User: The target is an ABM domain-containing protein from Alphaproteobacteria.

Target sequence: MYVRVTTFEVEPASLDKLSEKIVKMAPIAKALPGVLDIYVAWRSDGHGVVVAAYASEGAAMKAVARLQAVWGELAGLLKSAPRTNSYESVEHIFG

Starting nanobody, numbered sequentially along the chain: QVQLQESGGGLVQAGGSLRLSCAASGRTDILKNMGWFRQAPGKEREFVTAINLKKGFTNYADSVKGRFTISRDNAKNTAYLQMNSLKPEDTAVYYCAGTNLIFETEEKFYKYWGQGTQVTVSS

Folding the sequences together gives this model.
Amino acid sequence: MYVRVTTFEVEPASLDKLSEKIVKMAPIAKALPGVLDIYVAWRSDGHGVVVAAYASEGAAMKAVARLQAVWGELAGLLKSAPRTNSYESVEHIFG
Amino acid sequence: QVQLQESGGGLVQAGGSLRLSCAASGRTDILKNMGWFRQAPGKEREFVTAINLKKGFTNYADSVKGRFTISRDNAKNTAYLQMNSLKPEDTAVYYCAGTNLIFETEEKFYKYWGQGTQVTVSS
């Protein structure tokens, strides 16, 4: 299992639009092999996080390339460049 | 196919400045993000900075924030790294890197690499 955590920032006034784009992108993520789960969470101040779990590092590398269009749709809302960190050691506590 | 070529490395005293350049050639239309990584002797290669070529958003490693500035000239397909207030700890081989991903800071997701340029900061 392989996890990527992305932090991002949007203007608070853009949060409704962010929510709409996330809902539209859900089918794209569901169609990708090796994507186990994705959580998108944000605060009212516009700070947010994406937590994505993948079956393997290889699955993550393939899925990230396919998810580029999603980031393209979100880029116009961003205040700053997102920062992503990958984690190769993962414990799934409730699994 | 993208080729990246670094220039501008050298020897400088602590507190000094250097400017690195990275010229991209080939299929440069597929590049979305360019950045710099560095490797000191006996250490793993680490992220320094990256810039999104279209929007100009930047990321910096905490260790260089406020001292280093990345910029780009899209007409020349070139990224620049201005390094100020250099410290001996900045001594490393600096690699230019590129990716077709819009935002990325991790080296395993960078597809295109230069050959590296040596930066040596003496005390």
């Amino acid at each position: 299992m392989y996890v990527r955590v992305t932090t991002f920032e949007v203007e608070p006034a853009s949060l409704d639009k962010l929510s709409e784009k996330i809902v539209k992108m859900a089918p794209i993520a569901k169609a990708l092999p090796g994507v186990l789960d994705i959580y998108v969470a944000w605060r009212s101040d516009g700070h947010g996080v994406v937590v994505a779990a993948y079956a393997s590092e290889g699955a993550a590398m393939k899925a990230v390339a396919r998810l580029q269009a999603v980031w393209g749709e979100l880029a116009g809302l961003l205040k700053s460049a997102p920062r992503t960190n990958s984690y190769e050691s993962v414990e799934h506590i409730f699994g | 196919q993208v080729q990246l070529q670094e220039s501008g490395g050298g020897l400088v005293q602590a507190g000094g400045s250097l400017r690195l350049s990275c010229a991209a050639s080939g299929r440069t239309d597929i590049l979305k993000n360019m950045g710099w990584f560095r490797q000191a002797p006996g250490k793993e290669r680490e992220f320094v900075t990256a810039i999104n070529l279209k929007k100009g958003f930047t990321n910096y490693a905490d260790s260089v924030k406020g001292r280093f500035t990345i910029s780009r000239d899209n007409a020349k397909n070139t990224a620049y790294l201005q390094m100020n207030s250099l410290k001996p700890e900045d001594t490393a081989v600096y690699y230019c890197a590129g990716t077709n991903l819009i935002f990325e800071t991790e080296e395993k997701f960078y597809k295109y690499w230069g050959q590296g340029t040596q930066v040596t900061v003496s005390s």

Reply: All the structures and outcomes here are model predictions, and none has been checked by experiment.

User: Give a verdict on the binder changes Lys55→Leu/Asn100→Asp/Phe109→Leu: is predicted binding tighter, looser or the same?

Reply: About the same, so the starting design remains the running best. Leu109 keeps the phenylalanine's contact with target Met61 and Val64 but no longer reaches Arg4, while binder Lys108 picks up target Met61. Leu55 only grazes target Ala75, and position 100 grazes target Gln68 before and after. Small gains and losses may cancel.

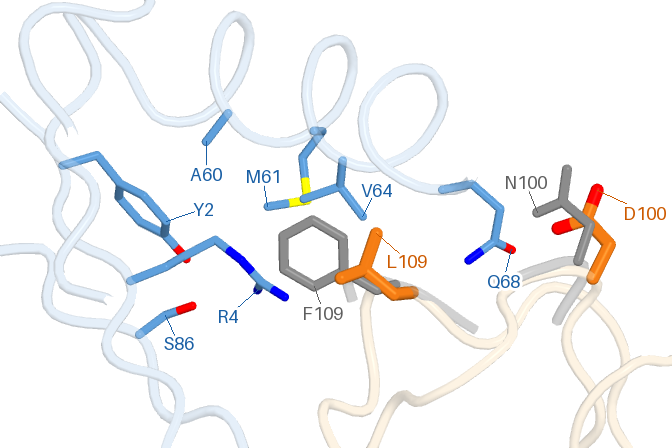
Phe109→Leu and Asn100→Asp near target Arg4, Met61, Val64 and Gln68, with old side chains gray, new ones orange and target residues blue. The close-ups each come from a single predicted structure, whose polar contacts are dashed; the text counts only contacts that most of the models share.

User: Any predicted binding penalty from Asn59→Val/Asn100→Leu/Glu106→Tyr?

Reply: Yes, a large one, and the model finds no reliable placement for the binder. In the running best, Glu106 in the binder's CDR3 loop forms a salt bridge with target Arg4 and hydrogen bonds to Ser86, while Asn59 in CDR2 bonds to the backbone of target Pro82. Tyrosine lacks the charge and valine the polar group, so either loss could matter.

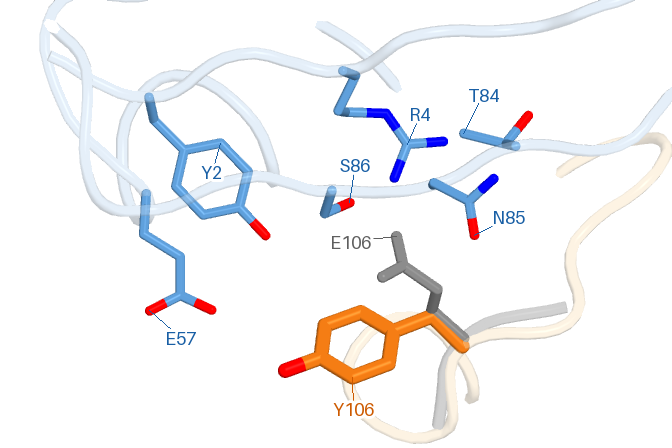
Glu106→Tyr beside target Arg4, Asn85 and Ser86.

User: Tell me whether Thr58→Phe/Leu101→Arg affects how the binder is expected to bind.

Reply: It seems to: predicted binding weakens sharply, and the pose becomes uncertain. Binder Leu101 lies against Val64 and Gln68 on a target helix, and Thr58 just brushes target Ala81. A long, charged arginine or a bulky ring may be hard to accommodate, but their effects can't be separated.

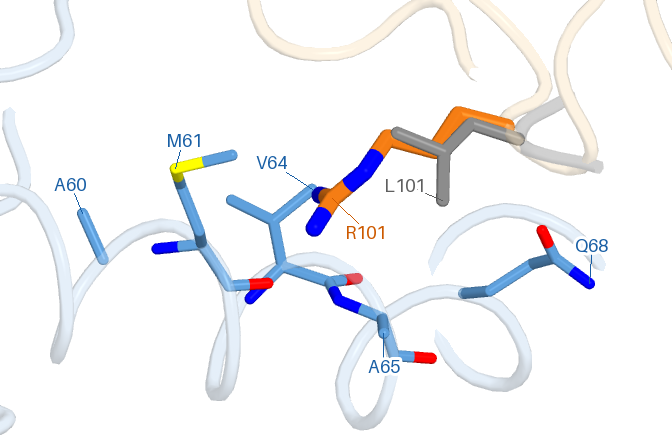
Leu101→Arg, laid onto the earlier design's pose, near target Val64 and Gln68.

User: Would Phe103→Ile/Glu106→Asn/Phe109→Asn strengthen the modelled grip on the target?

Reply: No, it weakens the modelled grip greatly, leaving no dependable pose. Binder Phe103 normally rests on target Leu78, Ala81 and Pro82, and Phe109 on target Arg4, Met61 and Val64. Removing both rings along with the charge of binder Glu106 probably takes away too much support at once.

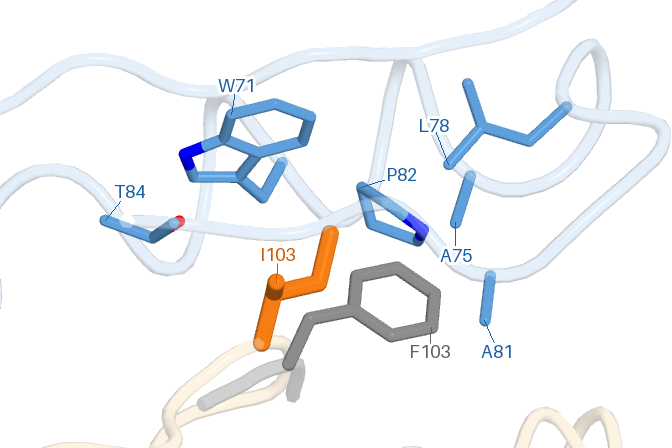
Phe103→Ile among target Leu78, Ala81 and Pro82.

User: What's the predicted verdict on Lys54→Glu/Lys55→Leu/Leu101→Asn: tighter, looser or the same?

Reply: Tighter, and this candidate becomes the running best. Binder Asn101 gives up the leucine's contact with target Val64 but hydrogen bonds to Gln68, a natural pairing of amides. Binder Glu106 also gains contact with target Thr84. In CDR2, Leu55 skims target Ala75, and Glu54, like the lysine, has no lasting contact. The new bond is a plausible contributor, though the gain belongs to the set.

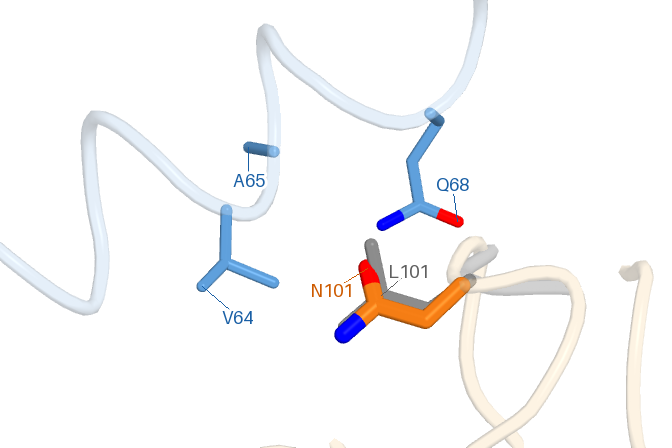
Leu101→Asn beside target Val64, Ala65 and Gln68.

User: Does Thr105→Ile carry a predicted binding penalty?

Reply: Yes, a heavy one. Binder Thr105 hydrogen bonds to the backbone of Thr84, in a target strand. Isoleucine lies against target Arg83 and Thr84 but has no hydroxyl for that bond, and binder Glu106 loses its Thr84 contact too. In this design, the added packing apparently doesn't repay those losses.

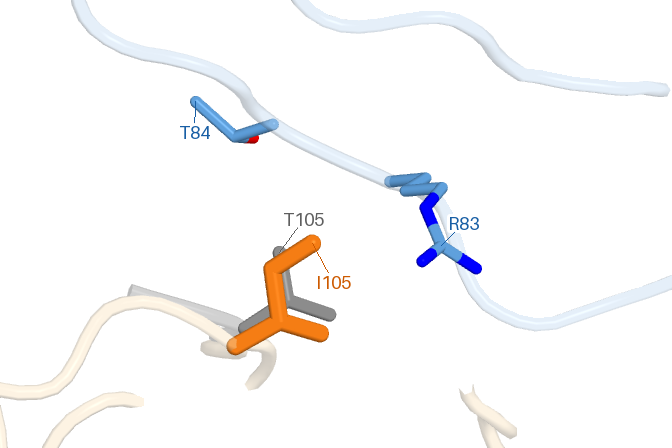
Thr105→Ile next to target Arg83 and Thr84.

User: Tell me whether Asn59→Leu/Phe103→Leu affects predicted binding.

Reply: It seems to: predicted binding falls steeply, and the model can't settle on a pose. Leucine at binder position 59 can't make the side-chain bond to target Pro82. At 103 it stays hydrophobic but may not cover target Ala75, Leu78, Ala81 and Pro82 as the flat ring does.

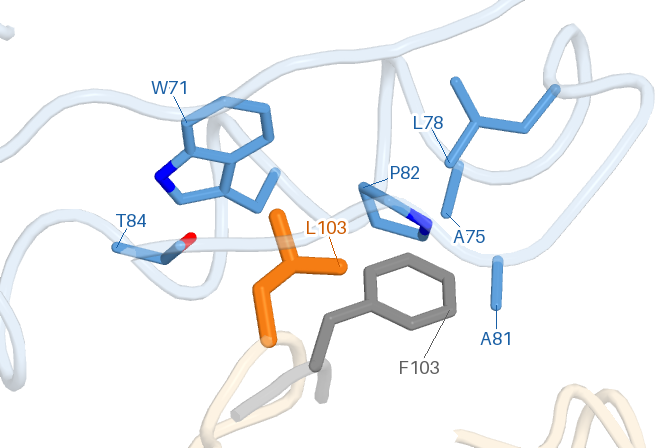
Phe103→Leu near target Ala75, Leu78, Ala81 and Pro82.

User: Would Phe57→Leu/Asn101→Asp/Phe103→Leu be expected to strengthen the grip?

Reply: No, the expected grip is far weaker, with no trustworthy pose. Binder Phe57 lies along the target loop from Leu78 to Ala81, which Phe103 also touches, so shrinking both may leave that loop poorly held. Aspartate at 101 also puts a charge where a neutral amide met target Gln68.

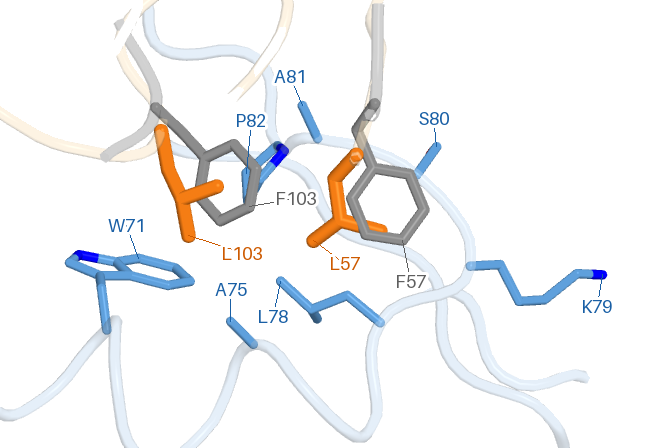
Phe57→Leu and Phe103→Leu around target Leu78, Lys79, Ser80, Ala81 and Pro82.

User: Give a verdict on Asn101→Val: tighter, looser or the same in the predictions?

Reply: Looser in the predictions. Valine touches target Val64 but loses the asparagine's bond and packing with Gln68. Nearby contacts shift: the backbone bond to target Gln68 passes from binder Ile102 to Asn100, and binder Lys108 gains a bond to target Tyr2 while losing packing against Glu57. This single change suggests that an amide facing Gln68 serves better than a small hydrophobic group.

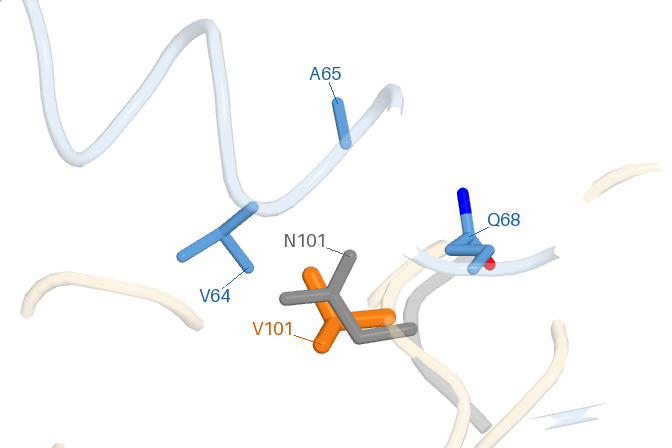
Asn101→Val beside target Val64 and Gln68.

User: Any computed binding penalty from Phe103→Met/Glu104→Gln?

Reply: Yes, a severe one, and the binder's position can't be predicted with confidence. Glutamine keeps roughly the shape of binder Glu104 but lacks the charge for its salt bridge with target Arg4. Flexible methionine may also be a poor substitute for the ring against target Leu78 and Pro82. Either could be responsible.

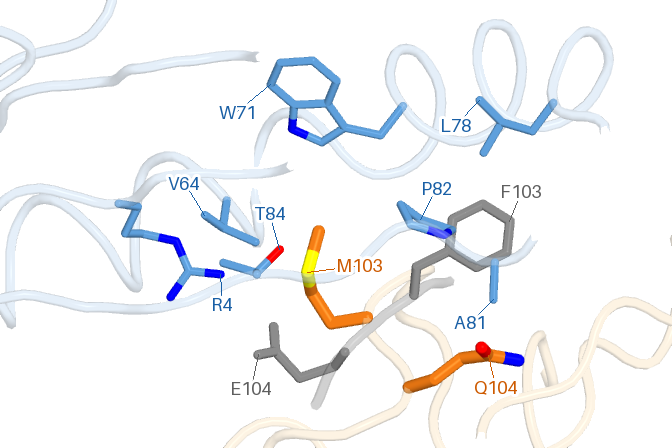
Phe103→Met and Glu104→Gln near target Arg4, Leu78, Ala81 and Pro82.

User: Tell me whether Ile102→Leu/Phe109→Trp affects modelled binding.

Reply: It seems to: modelled binding improves, making this the running best. Binder Trp109 keeps target Arg4, Met61 and Val64, extends to Tyr2 and Ala60, and hydrogen bonds to Ser86. A larger ring with a polar NH looks well suited to this mixed surface. Binder Leu102 retains the backbone bond to target Gln68 and reaches Trp71, while binder Leu55 settles against target Ala75.

Together these seem to outweigh the losses: binder Asn59 and Thr105 no longer bond to the target backbone, and Glu106 leaves target Thr84.

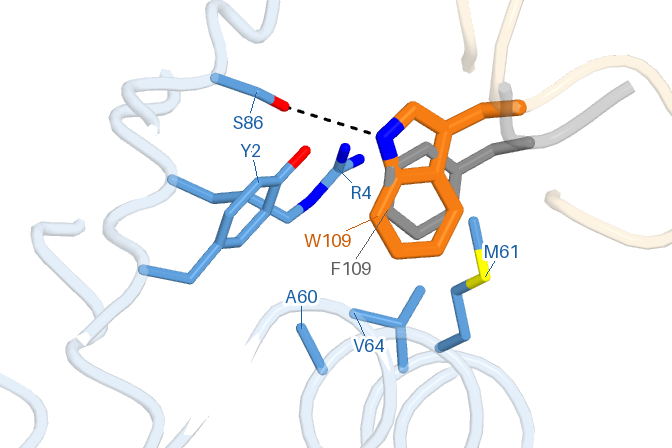
Phe109→Trp among target Tyr2, Arg4, Ala60, Met61, Val64 and Ser86.

User: Would Leu102→Trp strengthen the predicted grip?

Reply: No, it weakens the predicted grip. Tryptophan keeps the backbone bond to target Gln68 and spreads over Gln68, Trp71, Gly72 and Ala75, and binder Asn59 and Thr105 even recover their bonds to the target backbone. The contacts don't explain the decline, and touching more of the target evidently needn't help.

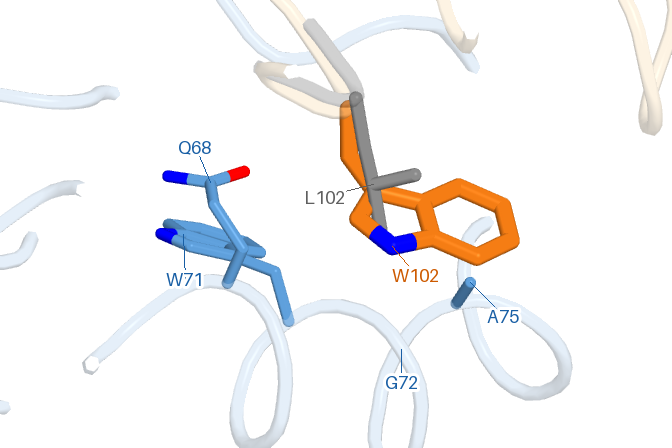
Leu102→Trp along target Gln68, Trp71, Gly72 and Ala75.

User: And the verdict on Thr58→Leu/Lys108→Arg/Trp109→Ile: is computed binding tighter, looser or the same?

Reply: Much looser, with no convincing pose. Isoleucine can't offer the broad face or hydrogen bond of binder Trp109, which makes it a suspect. However, arginine could also disturb the fit of binder Lys108, which forms a salt bridge with target Glu57 and rests against Met61. Leucine adds bulk where binder Thr58 only skims target Ala81.

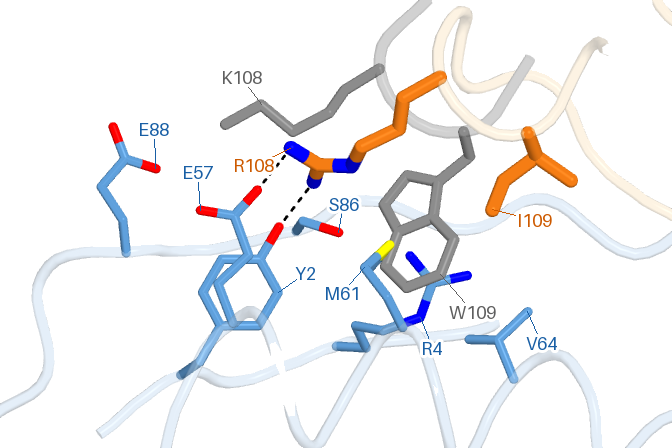
Trp109→Ile and Lys108→Arg near target Tyr2, Arg4, Glu57, Met61 and Val64.

User: Any predicted binding penalty from Leu55→Tyr/Phe103→Ser/Trp109→Tyr?

Reply: Yes, a large one. Binder Ser103 touches target Pro82 and bonds to its backbone but abandons Leu78 and Ala81. Binder Tyr109 bonds to target Arg4 and keeps Met61 and Val64, yet loses Tyr2, Ala60 and Ser86. Tyr55 meets target Ala75 as leucine did, and binder Phe57 loses target Lys79. The new hydrogen bonds probably can't make up for the lost packing.

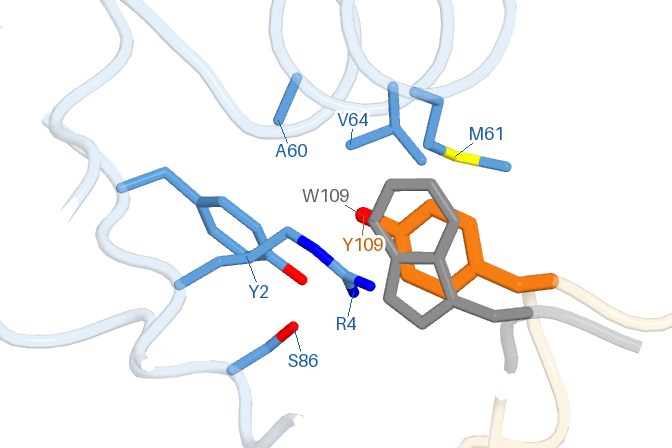
Trp109→Tyr among target Tyr2, Arg4, Met61, Val64 and Ser86.

User: Tell me whether Thr105→Ile affects predicted binding in the current running best.

Reply: It seems to: predicted binding improves, and this candidate is now the running best. Isoleucine again lies against target Arg83 and Thr84. Binder Asn59 regains its bond to target Pro82, although Glu106 loses its salt bridge with target Arg4.

Earlier, this change removed a hydrogen bond. Since Leu102 and Trp109 entered the binder, Thr105 has only grazed target Thr84, so isoleucine probably adds packing with little left to sacrifice.

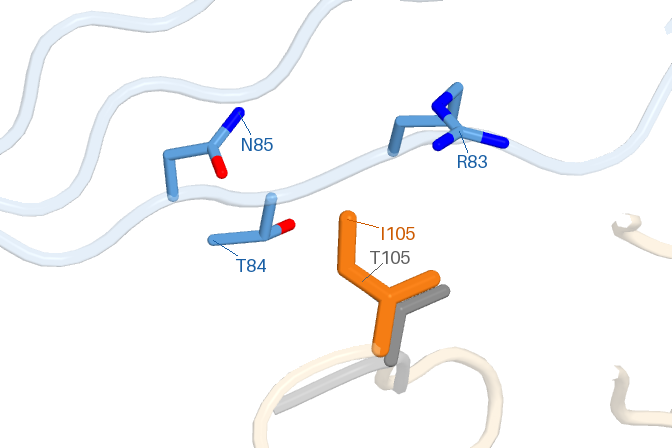
Thr105→Ile beside target Arg83, Thr84 and Asn85.

User: Would Asn59→Gly/Phe103→Ser strengthen the modelled grip?

Reply: No, the modelled grip is far weaker, and no reliable pose emerges. Binder Asn59 now bonds to both target Arg83 and the Pro82 backbone, and glycine has no side chain to do so. Serine removes the ring covering target Leu78, Ala81 and Pro82, so this stretch likely loses polar and hydrophobic support together.

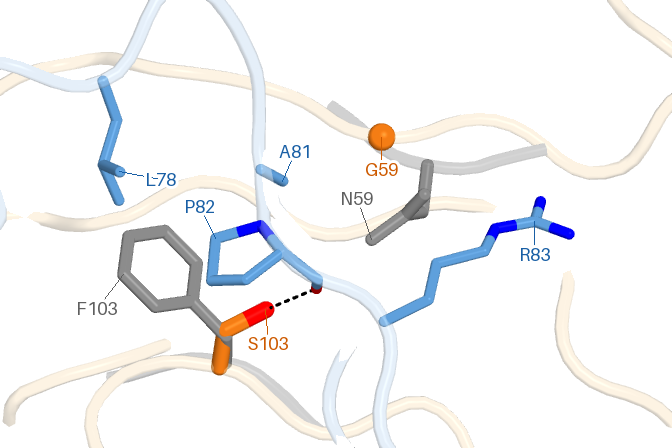
Phe103→Ser and Asn59→Gly near target Leu78, Ala81, Pro82 and Arg83.

User: Give a predicted verdict on Asn59→Asp/Asn101→Val/Ile105→Ser: tighter, looser or the same?

Reply: Much looser. Binder Asp59 forms a salt bridge with target Arg83 but can't donate a bond to the Pro82 backbone. Ser105 makes only glancing contact with target Thr84, and Val101, already unfavorable alone, trades target Gln68 for Val64. Binder Lys108 also loses packing against target Glu57, and Trp109 a bond to target Tyr2. The new charge pair apparently can't cover these losses.

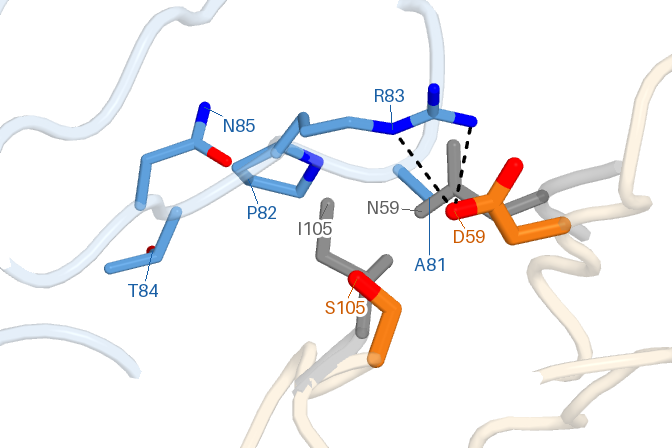
Asn59→Asp and Ile105→Ser beside target Pro82, Arg83 and Thr84.

User: Is a binding penalty expected from Phe57→Tyr?

Reply: Yes, a large one. Tyrosine bonds to the backbone of target Leu78 and keeps contact with Leu78, Ser80 and Ala81, but loses Lys79. Binder Glu106 even regains its salt bridge with target Arg4. The hydroxyl may shift the ring unfavorably, though the contacts don't account for so big a drop.

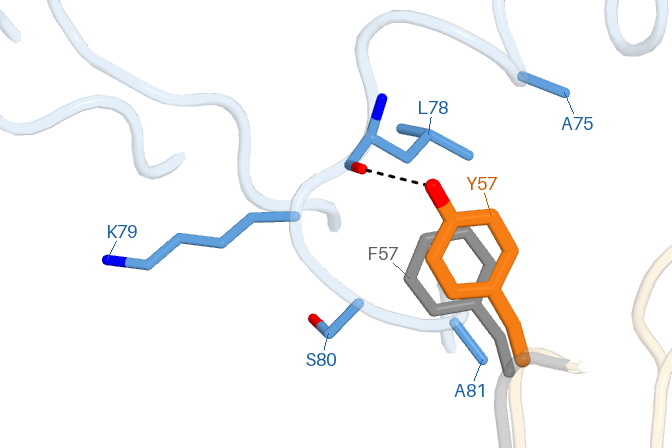
Phe57→Tyr along target Leu78, Lys79, Ser80 and Ala81.

User: Which design is best overall?

Reply: The one carrying Lys54→Glu/Lys55→Leu/Leu101→Asn/Ile102→Leu/Thr105→Ile/Phe109→Trp. Its predicted binding is far better than the starting design's, and its interface is modelled with confidence.

Final sequence: QVQLQESGGGLVQAGGSLRLSCAASGRTDILKNMGWFRQAPGKEREFVTAINLELGFTNYADSVKGRFTISRDNAKNTAYLQMNSLKPEDTAVYYCAGTNNLFEIEEKWYKYWGQGTQVTVSS

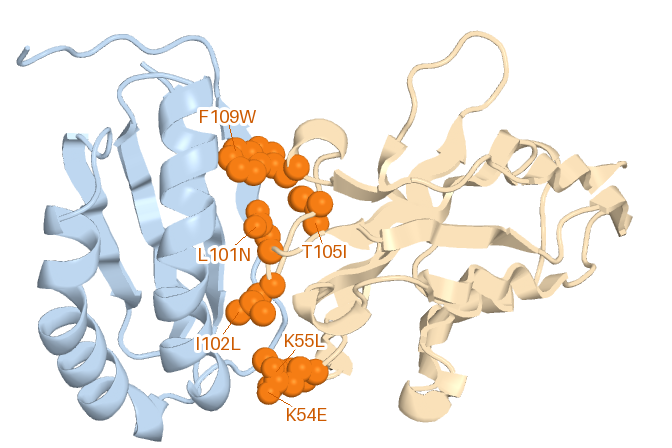
The whole final complex, with the target pale blue, the binder pale orange and side chains that differ from the start as orange spheres.

User: What does this target want from a binder?

Reply: The predictions favor aromatic packing flanked by well-placed polar groups. Binder Phe57 and Phe103 cover the target loop from Leu78 to Pro82, and Trp109 spans target Tyr2, Arg4, Ala60, Met61 and Val64. Every candidate replacing Phe103 fares far worse, though always with other changes alongside.

Neutral amides appear to suit binder position 59, facing target Pro82 and Arg83, and position 101, facing Gln68. Among the binder's charged residues, Glu104 pairs with target Arg4, Glu106 bonds to target Ser86, and Lys108 pairs with target Glu57, though none is changed alone. The best design also has leucines at 55 and 102, against target Ala75 and Trp71. Isoleucine is favored at 105 in the design where threonine has already lost its bond to target Thr84.

The predictions argue against tyrosine at binder position 57, valine at 101, tryptophan at 102, and combinations that strip away the aromatic rings or polar anchors. An extra contact or hydrogen bond is no guarantee of better predicted binding, and a change can help or hurt depending on the residues around it.